Scientist: The target is a single-stranded DNA-binding protein from Bacteroidia.

Its sequence is: MLKLILSGALGNDAEVKEVGGSKVINFSVAVSMDYKDKDGKRVEKTEWVKAVMWRDQSSKIADYLKKGKKVLIEGVPESEGYQSKDGDIRSALTVKVKEVEFLN

The starting minibinder is: SETIVFEVLGRPVTITRDGNEYVILVEDENGNAQPIFLFPDDDNMSEEQIARRIMRIILRKIANQ

Computed backbone of the complex, before any changes:
């Protein structure tokens, strides 16, 4: 079993795509990972996590998924490597959402 | 859809099931609640496992209120 639990704010309104009687809902979550270095200086760090879920057309969850909304998410993580157009090797973290708590 | 209403540790709780989606409301002291959505994997969760997960969600929410 592999699970990811995160909290953060939506970077965009959820995108909804209709697929064969279902809908695919996508959004990004900004997760603050700020830390202090060994000199005590605050270093700002944000991790971006892609969230995805498949829902029935009747589901109303997308109505809540607006930019700036604070959420606690639990789901199944998946990472993938890709090459940017500049040639850099990068990675993306995606969560297949199983639970969403709205915090504000 | 199906809805049940009950109390846990003196807090009103509403659970609505619509197909494979659960919406859980745990009222705070002021009667306010934000929804919690649960999407169980029916292939991997029994009704008993789903009920236990919902209770853990409720208790966590009460503890954080």
């Amino acid at each position: 079993m592999l699970k990811l639990i995160l909290s953060g704010a939506l970077g965009n309104d959820a995108e909804v795509k209709e697929v064969g009687g279902s809908k695919v809902i996508n959004f990004s979550v900004a997760v603050s990972m700020d830390y202090k270095d060994k000199d005590g200086k605050r270093v700002e760090k944000t991790e971006w996590v892609k969230a995805v879920m498949w829902r029935d057309q009747s589901s109303k969850i997308a109505d809540y998924l607006k930019k700036g909304k604070k959420v606690l998410i639990e789901g199944v993580p998946e990472s993938e490597g890709y090459q940017s157009k500049d040639g850099d090797i990068r990675s993306a973290l995606t969560v297949k959402v199983k639970e969403v708590e709205f915090l504000n | 859809s199906e809805t049940i209403v009950f109390e846990v540790l003196g807090r009103p709780v509403t659970i609505t099931r619509d197909g494979n989606e659960y919406v859980i409301l745990v009222e705070d002291e002021n009667g306010n609640a934000q929804p919690i959505f649960l999407f169980p994997d029916d292939d991997n969760m029994s009704e008993e496992q789903i009920a236990r997960r919902i209770m853990r969600i409720i208790l966590r929410k009460i503890a954080n209120q």

All structures and binding outcomes here are computed predictions, not measurements.

The first candidate swaps E21I and P35N into the binder. E21, on strand 3, forms a salt bridge with target R55 and a hydrogen bond with S59. Loop residue P35 rests against target Y64 and F102 and shares a backbone hydrogen bond with F102. What happens?

Colleague: It is a far poorer predicted binder, with no reliable placement on the target. Isoleucine cannot replace glutamate's polar bonds, and asparagine probably suits the aromatic surface less than proline, though the effects aren't separated. The starting design remains the parent sequence, the one we build on.

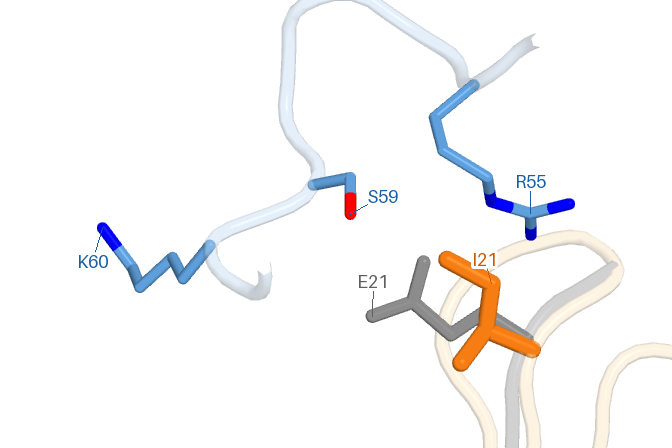
E21I is overlaid on the parent's pose near target R55, S59 and K60, with the old side chain gray, the new one orange and target residues blue. Throughout, dashed lines are the polar contacts of just the one model drawn; the text follows the consensus of the predictions, so the two can differ.

Scientist: What about Q49E with K61R, both on the binder's helix? Q49 has no lasting target contact, while K61 forms a salt bridge with target E101.

Colleague: Predicted binding is about the same, so neither swap is kept. E49 finds no steady partner. R61 retains the bridge, lies against E101 and hydrogen-bonds to the backbone of target F102, but these extra contacts bring no evident benefit.

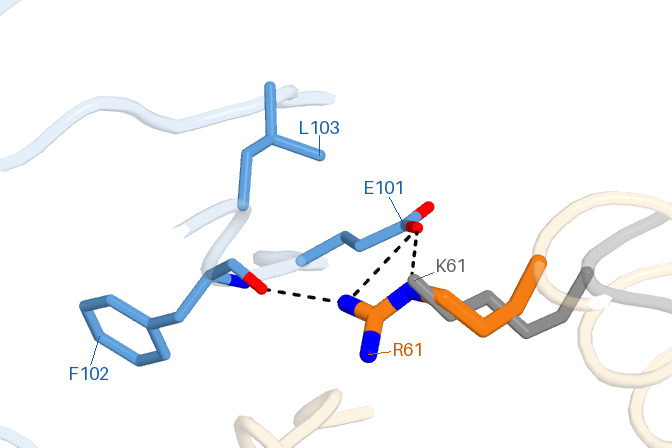
K61R is shown with target E101, F102 and L103.

Scientist: And K61R alone, changing only that partner of target E101?

Colleague: Expected affinity is again essentially unchanged, and the parent sequence stays. R61 touches E101 and keeps the salt bridge, this time without the backbone bond. Either positive side chain seems to serve this acidic spot.

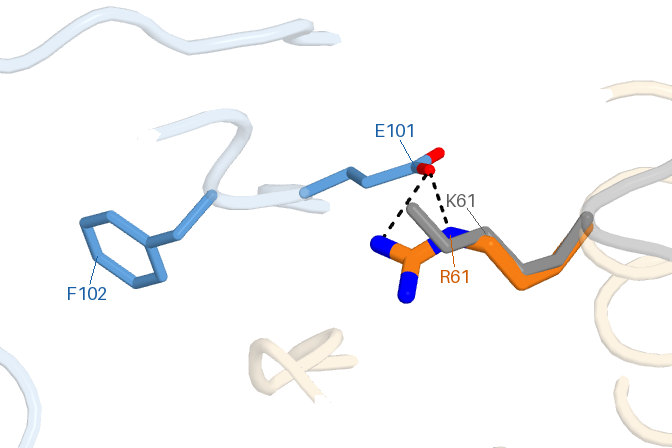
K61R is shown beside target E101 and F102.

Scientist: How does A33S fare? That binder loop alanine has no consistent contact with the target.

Colleague: It makes no appreciable difference to predicted binding and isn't kept. The serine also lacks a partner, which may be why. Elsewhere, a hydrogen bond involving the backbone appears between binder N20 and target R55.

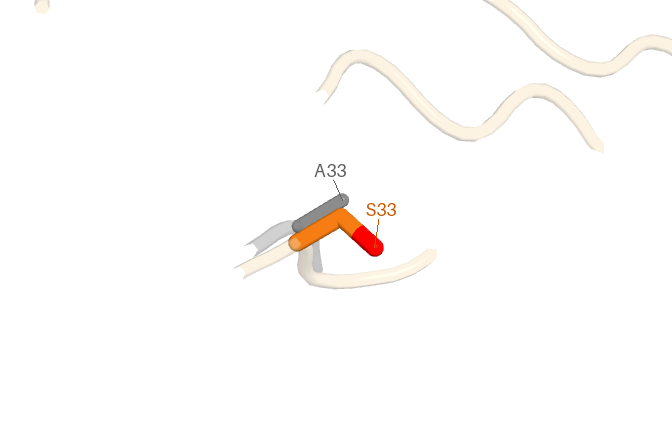
A33S is shown, with no target residue near enough to draw.

Scientist: Take E21N with F39N. E21 holds target R55 and S59. F39, on binder strand 4, nestles among target M53, R55, I61, V97 and K98, and its backbone hydrogen-bonds to that of K98.

Colleague: That is a large predicted loss, and no dependable bound arrangement emerges. Asparagine lacks both glutamate's charge and phenylalanine's broad nonpolar face, so either swap could be responsible.

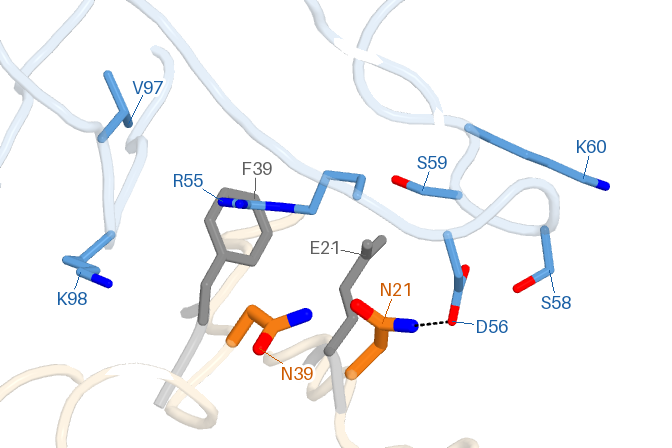
F39N and E21N are shown with target R55, D56, S58, S59, K60, V97 and K98.

Scientist: Suppose that same glutamate takes E21Q, alongside F37Q. F37, also on strand 4, contacts target I61, Y64 and F102 and pairs its backbone with V100.

Colleague: This candidate is much less likely to bind, by the model, and its contacts are too uncertain to read. Glutamine preserves the size at 21 but removes the charge. At 37, it puts a polar amide where a ring met a hydrophobic patch. Both changes plausibly hurt.

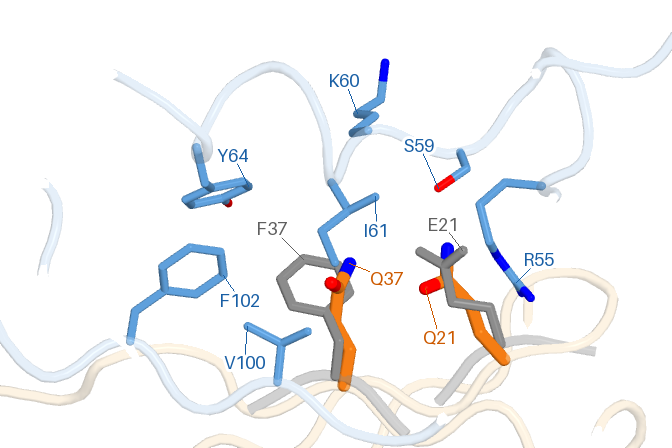
F37Q and E21Q are overlaid on the parent's pose near target R55, S59, I61, Y64, V100 and F102.

Scientist: What of P35V with F39D? These replace the proline lying on target Y64 and F102 and the ring reaching target M53, R55, I61, V97 and K98.

Colleague: The pair is predicted to destabilize the complex severely, leaving the binder's position unresolved. Aspartate might seem suited to R55 and K98, but burying a charge among their nonpolar neighbours is probably costly. Valine's share is unknown.

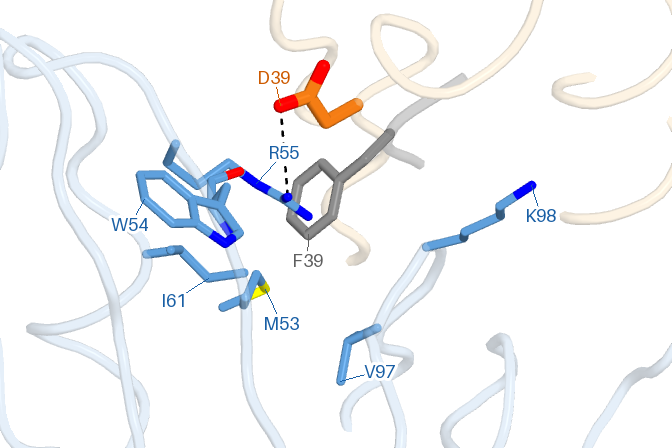
F39D is shown among target M53, W54, R55, I61, V97 and K98.

Scientist: Now E21F alone, putting a ring in place of the glutamate that bonds to target R55 and S59?

Colleague: It is expected to reduce affinity sharply, and the model cannot settle on a placement. Here a swap at 21 is enough by itself. The likely cause is the loss of the charge pair and hydrogen bond, although the ring's bulk may contribute.

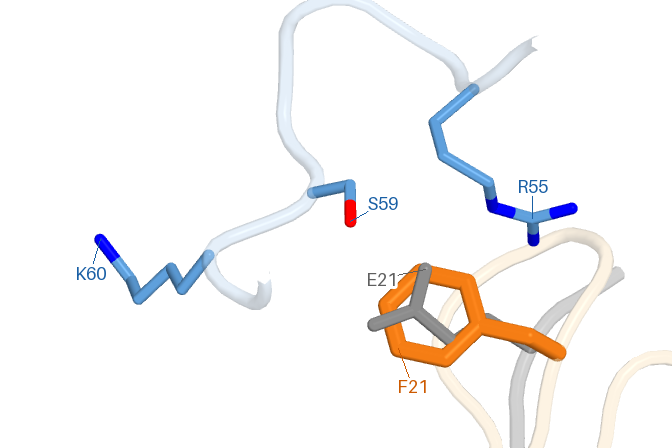
E21F is overlaid on the parent's pose beside target R55, S59 and K60.

Scientist: How about I36V with F39D? I36, on binder strand 4, leans on target E101, and F39 occupies that site between target M53 and K98.

Colleague: This is a poorer predicted binder, again without a trustworthy pose. The drop is milder than for P35V with F39D, so the accompanying swap seems to matter. Both results fit aspartate being unwelcome at 39, but neither isolates it. The parent sequence is still the starting design.

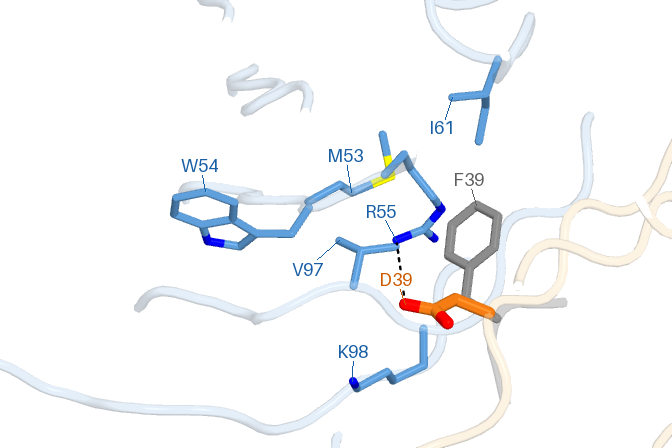
F39D is shown with target M53, W54, R55, I61, V97 and K98.

Scientist: Consider Q34A with K61R. Binder loop residue Q34 touches target F102, and K61 pairs with target E101.

Colleague: That gives a predicted gain, and the candidate becomes the parent sequence. A34 still touches F102. R61 lies against E101, bridges to it and hydrogen-bonds to the F102 backbone. Binder D42 and D43 also reach target K98, D43 through a salt bridge. Since K61R alone changes little, Q34A appears to make the difference, perhaps in concert with arginine. A smaller side chain may let the loop settle more easily against F102.

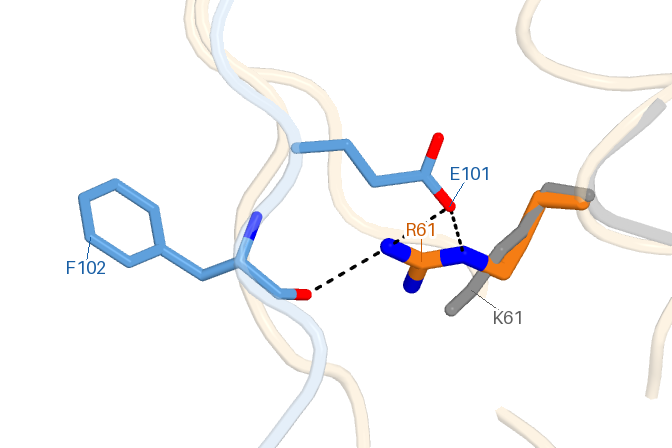
K61R is shown next to target E101 and F102.

Scientist: From that parent sequence, what do E21R and F37G do? E21 bridges to target R55 and both touches and hydrogen-bonds to S59. F37 covers target I61, Y64 and F102, with a backbone bond to V100.

Colleague: By the model, binding becomes far less likely, and no clear docking remains. Arginine would face another positive charge at R55, while glycine removes the ring and may loosen the strand. Either could explain it.

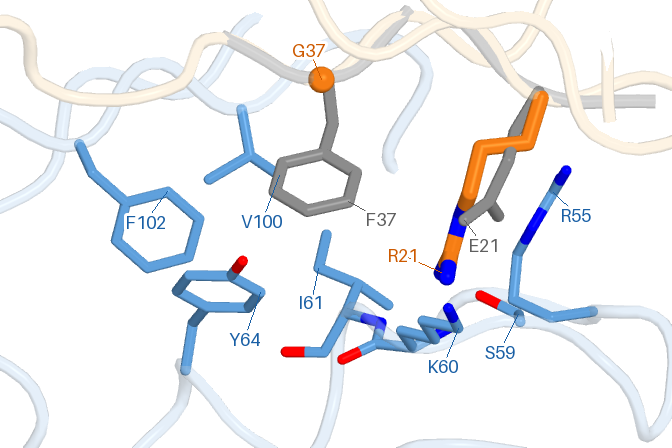
F37G and E21R are overlaid on the parent's pose near target R55, S59, I61, Y64, V100 and F102.

Scientist: And V23T with A34I? V23, on binder strand 3, makes no regular target contact, and A34 sits against target F102.

Colleague: The predicted loss is large, with the bound geometry uncertain. Branched isoleucine may crowd a spot that accepts alanine or flexible glutamine. Threonine might instead disturb the binder's own sheet, so the blame stays open.

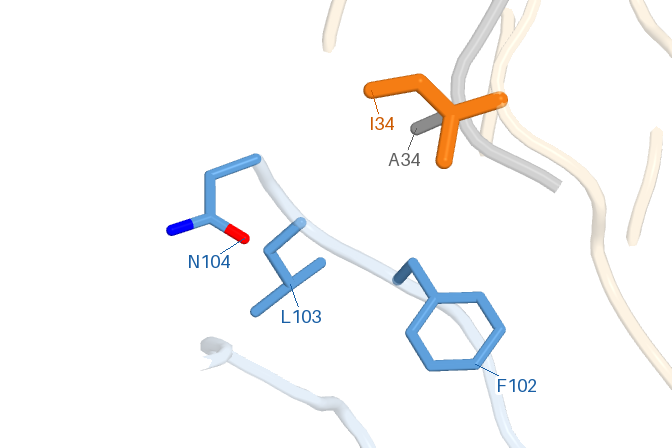
A34I is shown near target F102, L103 and N104.

Scientist: What about P35Y with R61N? P35 meets target Y64 and F102, while R61 engages target E101 and the F102 backbone.

Colleague: Together they are expected to reduce affinity greatly, and the model offers no firm placement. Tyrosine may be too large for proline's place and lacks its backbone restraint. Asparagine is short and neutral, so it cannot keep the salt bridge. Neither swap is carried forward.

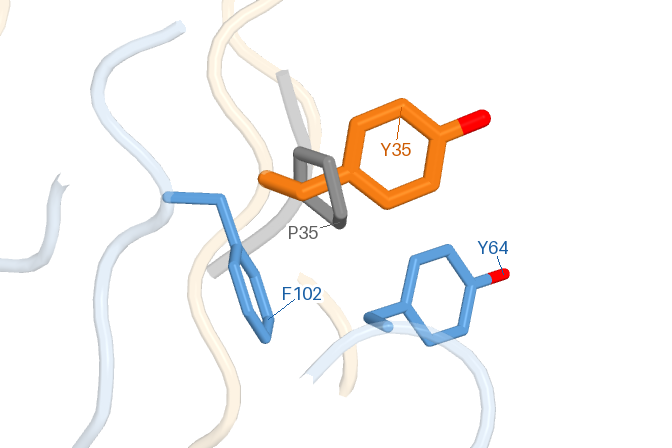
P35Y is shown beside target Y64 and F102.

Scientist: How do P40V and R53K fare? Binder loop residue P40 has no steady target partner. R53, on the helix, bridges to target E74 and E99 but sits close to the target's positive K3.

Colleague: They are predicted to stabilize the complex, and both join the parent sequence. K53 keeps those bridges and remains near K3, while V40 gains no lasting contact. Elsewhere, binder D18 hydrogen-bonds to target S58, binder F37 reaches target K60, and binder D41 bridges to target K98. Binder N20 loses its bond to target R55, and F39 leaves target M53 and I61. Removing proline may let the loop readjust, but neither swap can be credited separately.

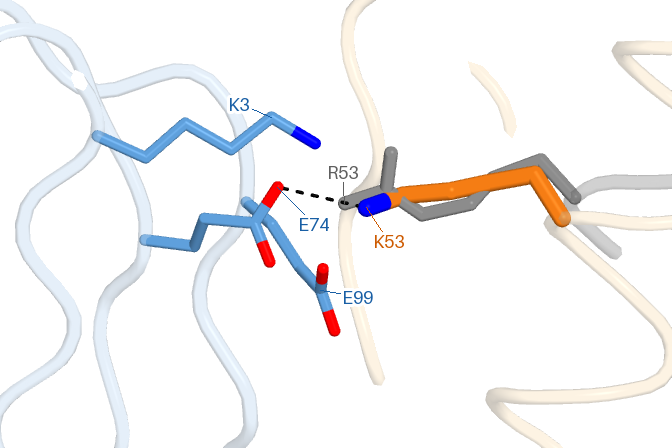
R53K is shown with target K3, E74 and E99.

Scientist: What does N44D do, at a binder loop position with no persistent target contact?

Colleague: It makes a better predicted binder and becomes part of the parent sequence. D44 has no steady partner either, so direct contacts don't explain the gain. Longer-range attraction to positive target residues such as K98 is one possibility.

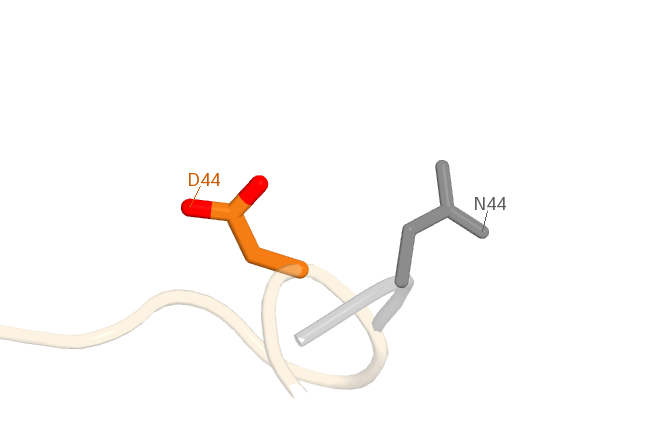
N44D is shown, with no target residue close enough to include.

Scientist: And F39M? In this parent sequence, F39 lies against target R55 and shares a backbone hydrogen bond with K98.

Colleague: The swap is predicted to destabilize the complex strongly and is dropped. Yet M39 keeps both interactions and also rests on K98, so the contacts alone don't account for the loss. A rigid, flat ring may suit the face of R55 better than a flexible chain.

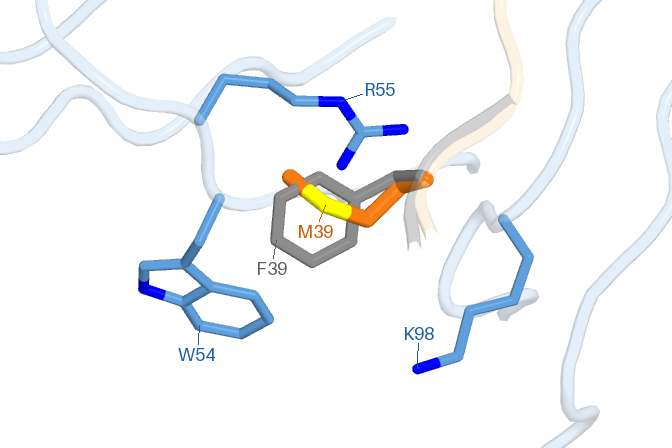
F39M is shown with target W54, R55 and K98.

Scientist: Which candidate comes out best overall?

Colleague: The one carrying Q34A, P40V, N44D, R53K and K61R. It is a far better predicted binder than the start, with a confidently modelled interface.

Its sequence is: SETIVFEVLGRPVTITRDGNEYVILVEDENGNAAPIFLFVDDDDMSEEQIARKIMRIILRRIANQ

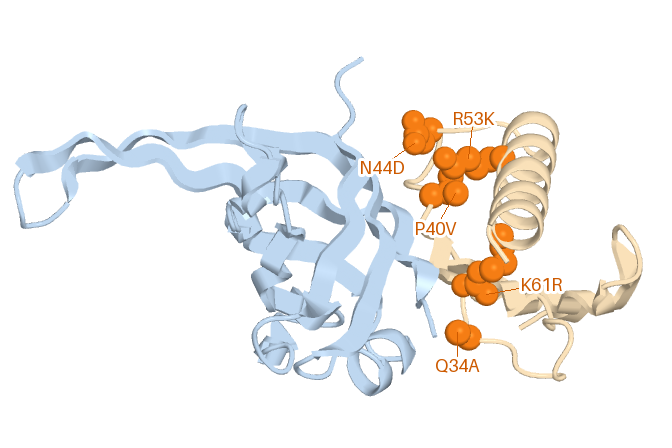
The whole final complex is shown with the target pale blue, the binder pale orange and side chains that differ from the start as orange spheres.

Scientist: So what does this target want from a binder?

Colleague: The predictions favor backbone pairing of binder positions 35, 37 and 39 with target F102, V100 and K98, supported by proline at 35 and phenylalanine at 37 and 39. They also favor glutamate at 21, facing target R55 and S59. Single swaps support E21 and F39, whereas the case for P35 and F37 rests on contacts and paired swaps.

On the binder's helix, positive side chains at 53, 60 and 61 meet the target's acidic E74, E99 and E101, with binder I36 and I57 packing alongside. The model also prefers a small alanine at 34 against target F102, and an acidic loop in which D41 reaches target K98 and D44 seems to help indirectly.

The predictions argue against removing the charge at 21 or either ring, even for methionine at 39. Less certainly, they discourage replacing P35, putting a branched side chain at 34 or neutralizing 61. Extra contacts alone are no guarantee of better predicted binding.